# Antibody variants against the acetolactate synthase small subunit

The surface covered by this antibody Fv lay across strands, loops and parts of helices of the bacterial acetolactate synthase small subunit. It offered a loop tyrosine and a strand leucine among many charged side chains. All structures and binding outcomes described here were predicted by computation, and none was measured.

Target sequence: MYDTIIELRVRNHPGVMSHITGLFSRRAFNLEGIICGPVGDGTQSRMILLVNKNHRLDQMIKQLEKLYDVLAVSIREDTDRVHYPWVYGQG

Starting Fv: VH: QVQLVQSGAEVKKPGASVKVSCKAFGYTFTYQIIHWVRQAPGQGLEWVGWIFPNAGNTNYAQKFQGRVTMTRDTSISTAYMELSRLRSDDTAVYYCARDNVRIKALDIWGQGTMVTVSS VL: DIQMTQSPSSVSASVGDRVTIACRASESIGSDLNWYQQRPGKAPQLLIYAASSLHSGVPSRFSGSGSGTDFTLTINSLQPEDFATYYCQQVYMIPRTFGGGTKLEIK

Predicted complex (target, then binder):
Amino acid sequence: MYDTIIELRVRNHPGVMSHITGLFSRRAFNLEGIICGPVGDGTQSRMILLVNKNHRLDQMIKQLEKLYDVLAVSIREDTDRVHYPWVYGQG
Amino acid sequence: QVQLVQSGAEVKKPGASVKVSCKAFGYTFTYQIIHWVRQAPGQGLEWVGWIFPNAGNTNYAQKFQGRVTMTRDTSISTAYMELSRLRSDDTAVYYCARDNVRIKALDIWGQGTMVTVSS
Amino acid sequence: DIQMTQSPSSVSASVGDRVTIACRASESIGSDLNWYQQRPGKAPQLLIYAASSLHSGVPSRFSGSGSGTDFTLTINSLQPEDFATYYCQQVYMIPRTFGGGTKLEIK
């Protein structure tokens, strides 16, 4: 289950996914799902992080914005309009 | 040819604002990032901030937060940096530079714009 | 913020010499380090990205090495056009942090 979507635009570079997932892991902030793929000319990727909001979300966003490989961060909390049914374990 | 061309030198009084332009040629403007870096006379390079022209989102060094605004006009492939409430220690050459997203480096630099703040 | 310490602040050398310039990061930055050359009165120019990758058009006498916190720019067989100021830059985190520069002067 997730109630919040973090949308990232990132450089399509070795290690970027590890940096982002490691940031969440080190702060004990669970990722309910990750969707990532290249966009445009392939030098950038869009990452979608599925999370449950908690008191550390604002600080987590600030930490993501400090990473050089993270080009943009946006938050979406109205998940009823955006749905990833494969995340609910239906296969 | 890939290049960045900046607006001309400016002389300003303390308390005024300056807006420097940076026009991009020879590449897709929205695919790469524009950084602004300044250099006071005889000093090193100081990062001011960046703008991602695709969405127009920005990130500024804390020192400039509240005084700097970075914008762009994608229709003419031009980035802008405006610095307000100028002080004499803002006297510097201001560079725009393309951050090539693939290599994570400032591979193309503008010629620089001298901004002189004097009373 | 990541602090970059560049040494020496200046170096005098002769044409033909081998020169080594060091850059140290206050925390590990992997290979996220670039080197720039700035000739007097000119904008900086990219020399090396990703610690050791030579930018297009840069002479092979330039080389970069290091990872983590300690990085080196080496110039073999110095040429007259190499007398300039050299800057390292970390590209792991914002704010982008430059080293203080190393001025390379003719002896």

Residues are numbered sequentially along each chain, not by an antibody scheme.

In the starting model, target Y68 was surrounded by heavy-chain H35, W50, D99 and K104 and light-chain V91, Y92 and R96. Heavy-chain I33 and F52 rested against target L71. Salt bridges joined heavy-chain D99 to target R11 and heavy-chain K104 to target D69. Each mutant was made from, and compared with, the incumbent, meaning the best design up to that point.

1. Light-chain I94→N, in CDR-L3, ranked far worse, and the starting design remained the incumbent. The isoleucine had lain against target K66 while their backbones shared a hydrogen bond. Asparagine put a polar amide in place of that hydrocarbon, but the mutant could not be placed reliably on the target, so its contacts were unknown.

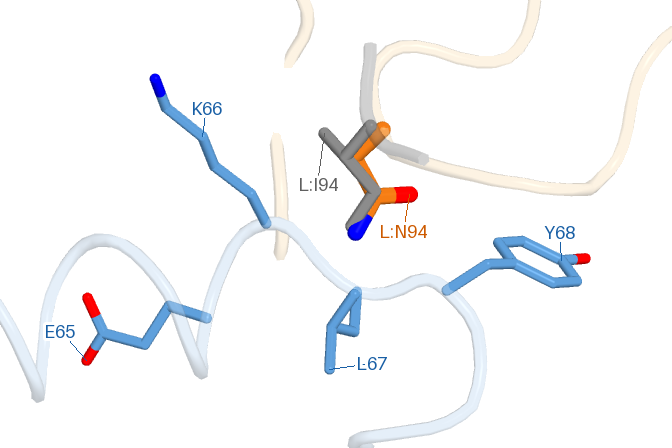
Light-chain I94→N, with the old side chain in gray, the new one in orange, and target E65, K66, L67 and Y68 in blue. These views use one predicted model apiece and draw its polar contacts as dashes; the description keeps to bonds found in a majority of the models.

2. Heavy-chain W50→M / light-chain M93→W ranked far below the incumbent. The CDR-H2 tryptophan had contacted target Y68, and the CDR-L3 methionine target K66. No dependable model of the complex emerged. Removing a broad ring at one site or inserting one at the other could have spoiled the fit, and the effects could not be separated.

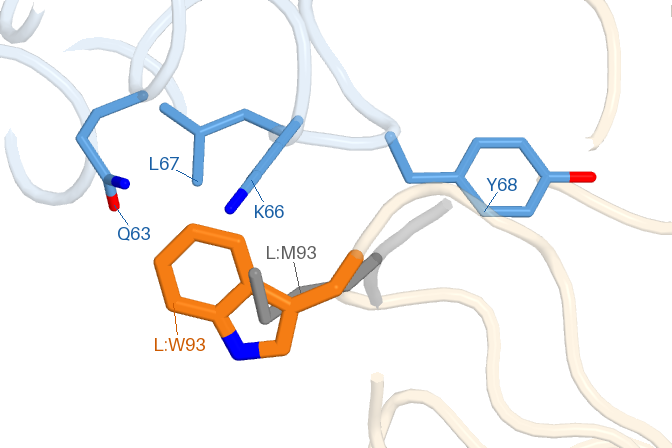
Light-chain M93→W beside target Q63, K66, L67 and Y68.

3. Heavy-chain Y31→L left the ranking about the same and was not kept. This CDR-H1 position lost its packing against target D41 but retained its backbone hydrogen bond to target Q44, suggesting that the aromatic ring contributed little.

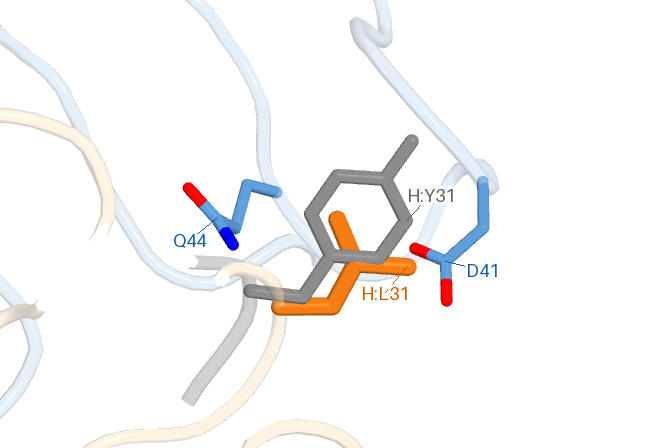
Heavy-chain Y31→L with target D41 and Q44.

4. Heavy-chain N54→E ranked better and became the incumbent. The asparagine, in CDR-H2, had only grazed R9 on a target strand, whereas the longer, negatively charged glutamate formed a salt bridge with it. Heavy-chain F52 and N57 also gained contact with target A72. The new charge pair was the likeliest source of the improvement.

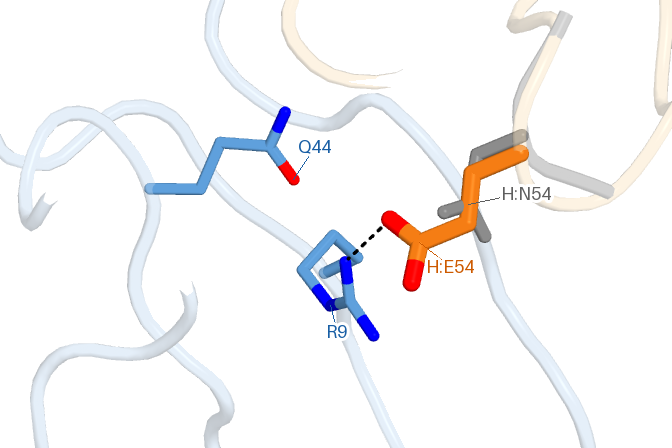
Heavy-chain N54→E near target R9 and Q44.

5. With heavy-chain Y31→G / light-chain Y92→F, the ranking hardly moved, and the incumbent stayed. Glycine gave up the contact with target D41 and merely brushed target Q44. In CDR-L3, phenylalanine preserved both the packing against target H19 and the backbone hydrogen bond with target Y68, neither of which required the tyrosine hydroxyl.

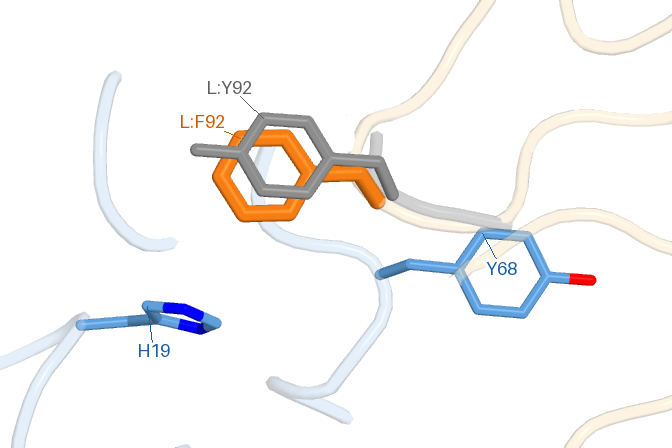
Light-chain Y92→F with target H19 and Y68.

6. Heavy-chain I33→R ranked far worse and was discarded. The CDR-H1 isoleucine had made a hydrophobic contact with target L71. The mutant's position on the target was uncertain, but a long, charged side chain was plausibly a poor substitute at a nonpolar contact, where it would have to shed water.

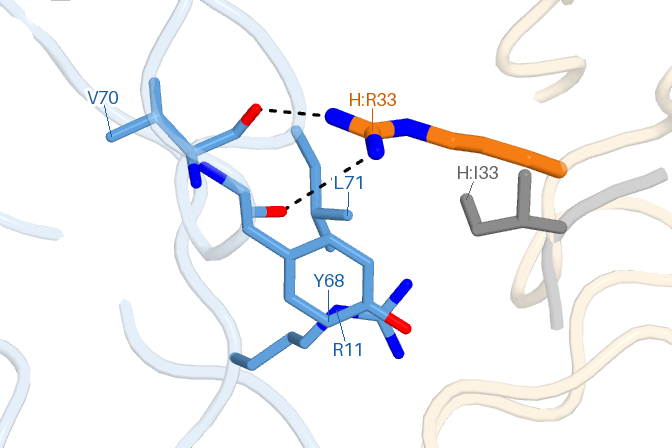
Heavy-chain I33→R among target R11, Y68, V70 and L71.

7. Light-chain I94→N, now in the presence of heavy-chain E54, ranked far below the incumbent. Asparagine kept the backbone hydrogen bond with target K66 and added a bond to the backbone of target E65. However, the isoleucine's packing against target K66 and Y68 disappeared, as did that of heavy-chain W50 against target Y68. In this setting, the extra bond apparently could not repay the lost packing.

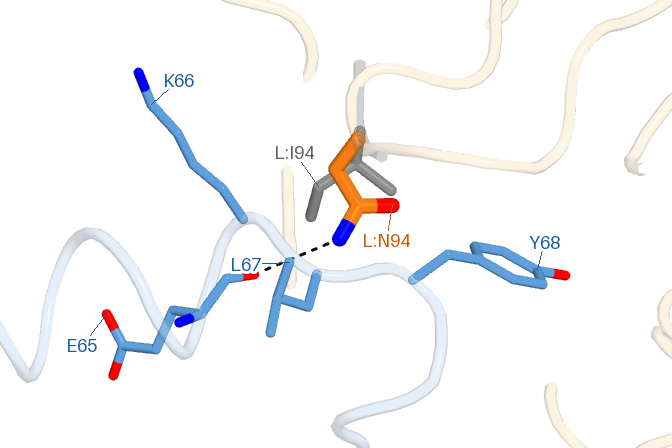
Light-chain I94→N alongside target E65, K66, L67 and Y68.

8. The heavy-chain V101→T mutant ranked worse and was dropped. Threonine, similar in shape to valine, maintained this CDR-H3 position's contacts with target R11 and T43, and heavy-chain H35 even gained a hydrogen bond to target Y68. The contacts did not explain the decline, although partly burying a hydroxyl in place of a methyl group may have carried a cost.

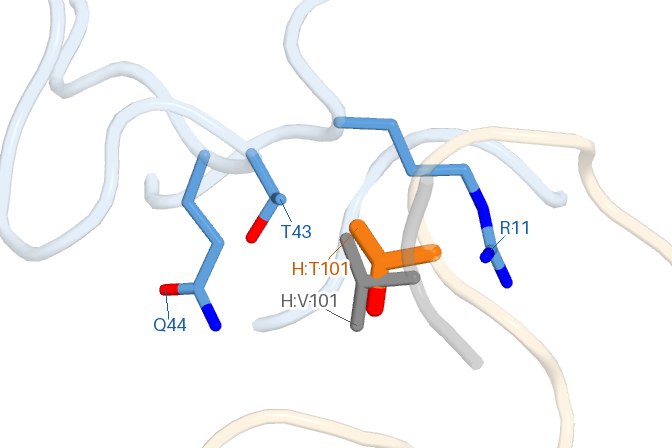
Heavy-chain V101→T with target R11, T43 and Q44.

9. Heavy-chain E54→R / N57→Y ranked far worse, leaving the incumbent in place. Glutamate had paired with target R9, while asparagine had bonded to the backbone of target L71 and touched target A72. The mutant yielded no trustworthy binding arrangement. Repulsion between two arginines, the bulk of tyrosine at a close polar contact, or both could have been responsible.

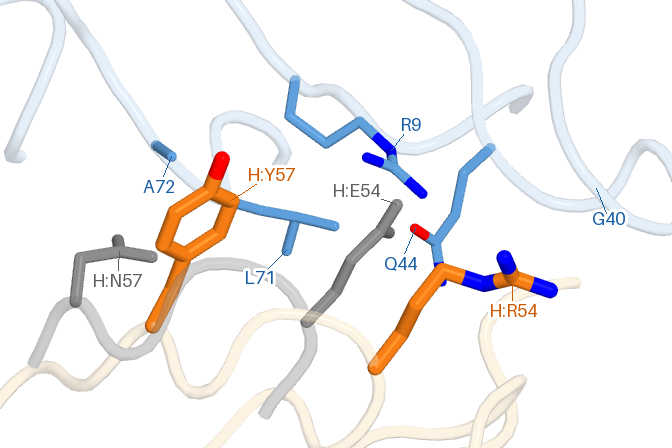
Heavy-chain E54→R / N57→Y with target R9, Q44, L71 and A72.

10. Light-chain R96→T ranked better and was carried forward. In the incumbent, this CDR-L3 arginine no longer made any consistent contact with the target, whereas threonine settled against target Y68. Heavy-chain H35 gained a hydrogen bond to that tyrosine, and light-chain M93 reached target L67. A small, neutral side chain probably let the target loop sit more snugly between the chains.

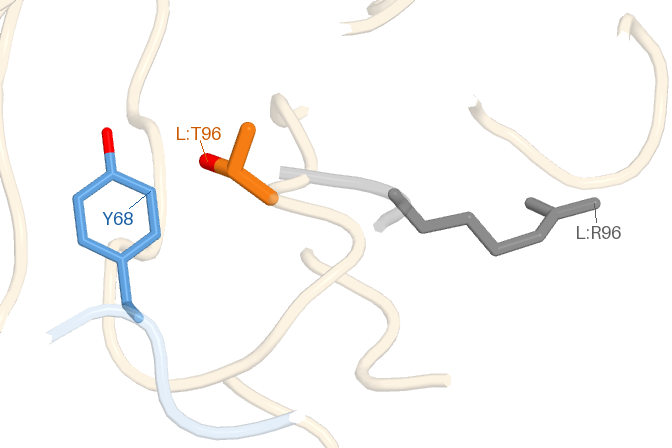
Light-chain R96→T beside target Y68, with the earlier binder superimposed on the mutant's pose.

11. Heavy-chain T30→V ranked about level with the incumbent and was not adopted. Both side chains only skimmed target Q44 from CDR-H1, as expected of a peripheral position. Elsewhere, heavy-chain V101 and R102 gained backbone hydrogen bonds to target H13, and heavy-chain K104 lost its packing against target D69, with no evident net effect.

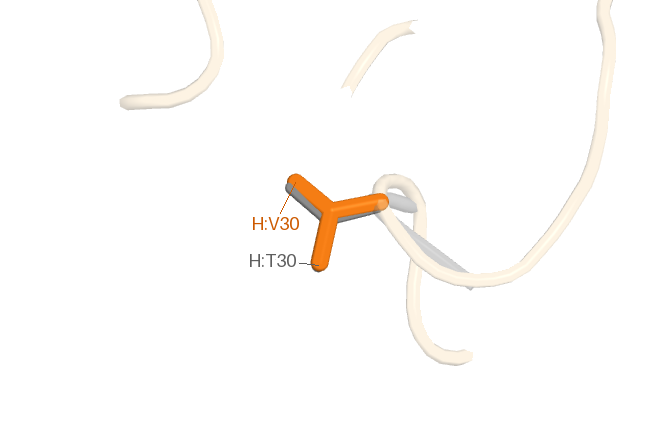
Heavy-chain T30→V, with no target residue near enough to be drawn.

12. Light-chain Y92→E made little difference to the ranking and was set aside. Glutamate lost the contact with target H19 but kept the backbone hydrogen bond with target Y68. The CDR-H3 contacts shifted as in mutant 11, and light-chain D32 no longer sat close to the like-charged target D69. Either the ring mattered little or these changes offset its loss.

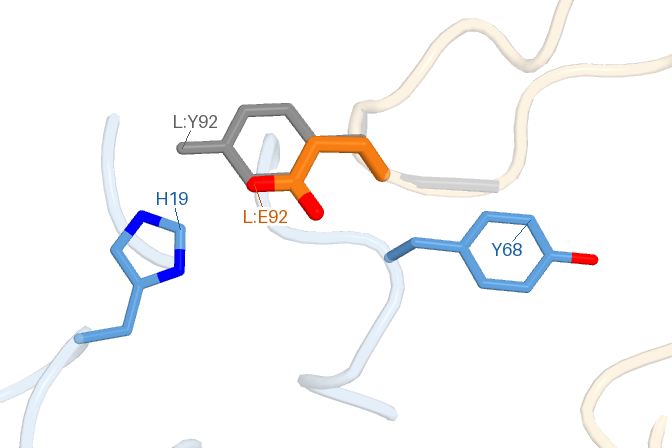
Light-chain Y92→E near target H19 and Y68.

13. Heavy-chain Y31→D ranked about the same, so the incumbent stood. Aspartate replaced the packing against target D41 with a close approach of two negative charges, and heavy-chain K104 lost its packing against target D69. The backbone hydrogen bond to target Q44 survived, and water may have screened the repulsion.

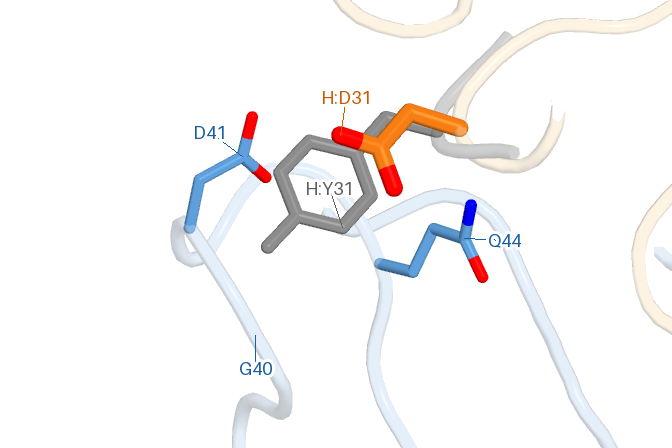
Heavy-chain Y31→D with target G40, D41 and Q44.

14. Light-chain M93→L / I94→N ranked better, and both replacements entered the incumbent. Leucine kept the contact with target L67 but not with target K66. Asparagine added hydrogen bonds to the backbone of target E65 and L67 and retained the backbone bond with target K66. Unlike in mutant 7, it also preserved the packing against target K66 and Y68. Heavy-chain V101 and R102 gained backbone bonds to target H13. Light-chain L93 or the earlier T96 might have accommodated the asparagine, but this mutant alone could not assign credit.

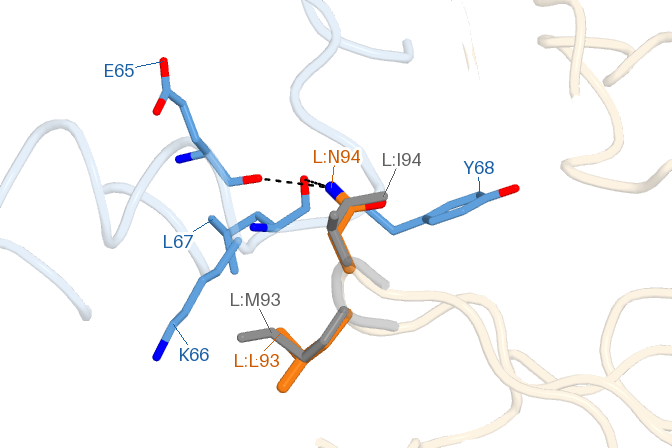
Light-chain M93→L / I94→N along target E65, K66, L67 and Y68.

15. Heavy-chain Y31→D, repeated on the new incumbent, brought no appreciable change in rank and was not retained. Aspartate again lay near target D41 and kept the backbone bond to target Q44, while the like-charge approach of light-chain D32 to target D69 disappeared. Together with the leucine and glycine results, this pointed to a permissive position.

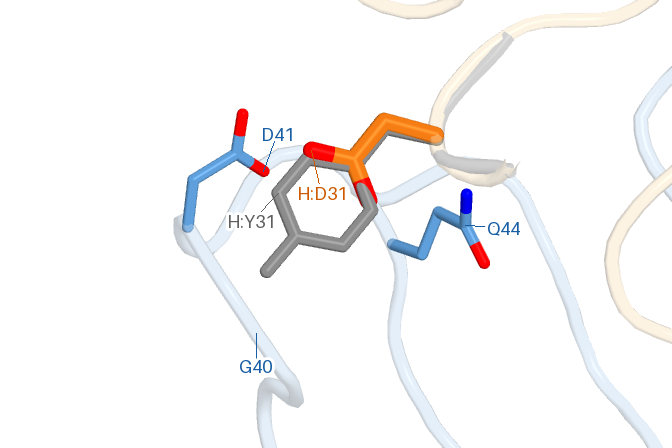
Heavy-chain Y31→D beside target G40, D41 and Q44.

16. Heavy-chain F52→E ranked worse than the incumbent. The CDR-H2 phenylalanine had spanned target R9, Q44, L71 and A72, whereas glutamate scarcely reached target Q44 and formed no salt bridge with target R9. Hydrogen bonds from heavy-chain Y31 to target Q44 and heavy-chain N57 to target L71 were also lost. The ring seemed both to cover the strands and to hold neighboring contacts in place.

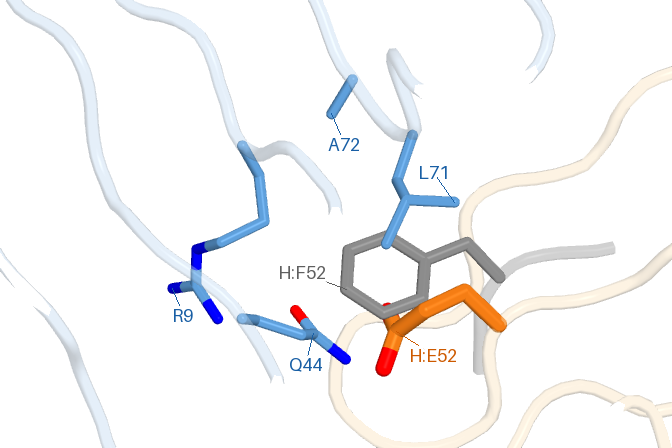
Heavy-chain F52→E with target R9, Q44, L71 and A72.

17. Light-chain L93→M ranked about equal to the incumbent, which kept its leucine. Methionine held the contact with target L67 and regained one with target K66. Because this reversal cost little, the gain in mutant 14 was attributable mainly to light-chain N94. The sequence now differed from mutant 7 only by light-chain T96, implying that the asparagine's value depended on that replacement.

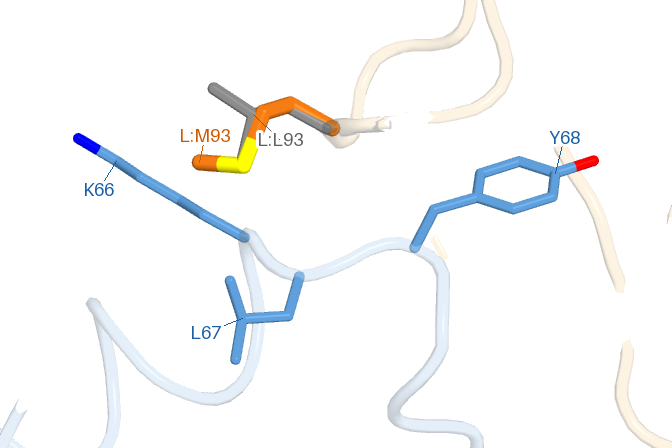
Light-chain L93→M near target K66, L67 and Y68.

The best design overall was mutant 14, which carried heavy-chain N54→E and light-chain M93→L / I94→N / R96→T. It ranked far better than the starting design, and its interface was predicted with confidence.

Final Fv: VH: QVQLVQSGAEVKKPGASVKVSCKAFGYTFTYQIIHWVRQAPGQGLEWVGWIFPEAGNTNYAQKFQGRVTMTRDTSISTAYMELSRLRSDDTAVYYCARDNVRIKALDIWGQGTMVTVSS VL: DIQMTQSPSSVSASVGDRVTIACRASESIGSDLNWYQQRPGKAPQLLIYAASSLHSGVPSRFSGSGSGTDFTLTINSLQPEDFATYYCQQVYLNPTTFGGGTKLEIK

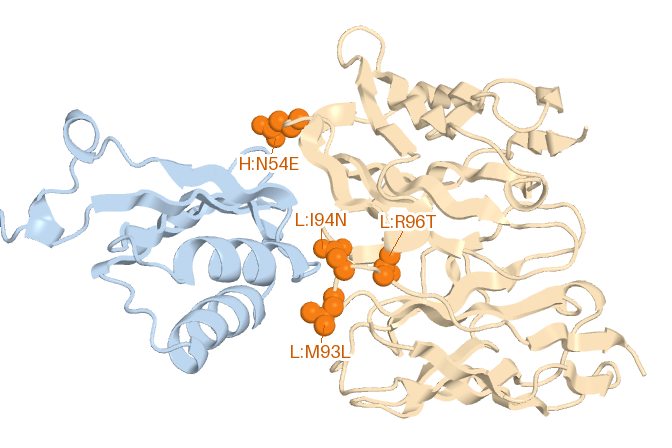
The whole final complex, with the target in pale blue, the binder in pale orange and the side chains that differ from the start as orange spheres.

The predictions favored a binder that enclosed target Y68 with heavy-chain H35, D99 and K104 and light-chain V91, helped by a small, neutral threonine at light-chain 96. With that threonine present, they preferred asparagine at light-chain 94, bonding to the backbone of target E65 and L67. Over target L71, they favored hydrophobic heavy-chain I33 and aromatic F52, accompanied by heavy-chain W50 and N57, neither of which was tested alone. Valine was preferred to threonine at heavy-chain 101. Complementary charges completed the interface, with heavy-chain E54, D99 and K104 facing target R9, R11 and D69, respectively.

Heavy-chain 30 and 31 and light-chain 92 and 93 tolerated varied side chains, although tryptophan at light-chain 93 remained suspect. The predictions disfavored arginine at heavy-chain 33, glutamate at heavy-chain 52, and charge reversal at heavy-chain 54 combined with added bulk at 57. They also disfavored asparagine at light-chain 94 while arginine occupied light-chain 96: its extra hydrogen bonding improved predicted binding only when that position's packing survived.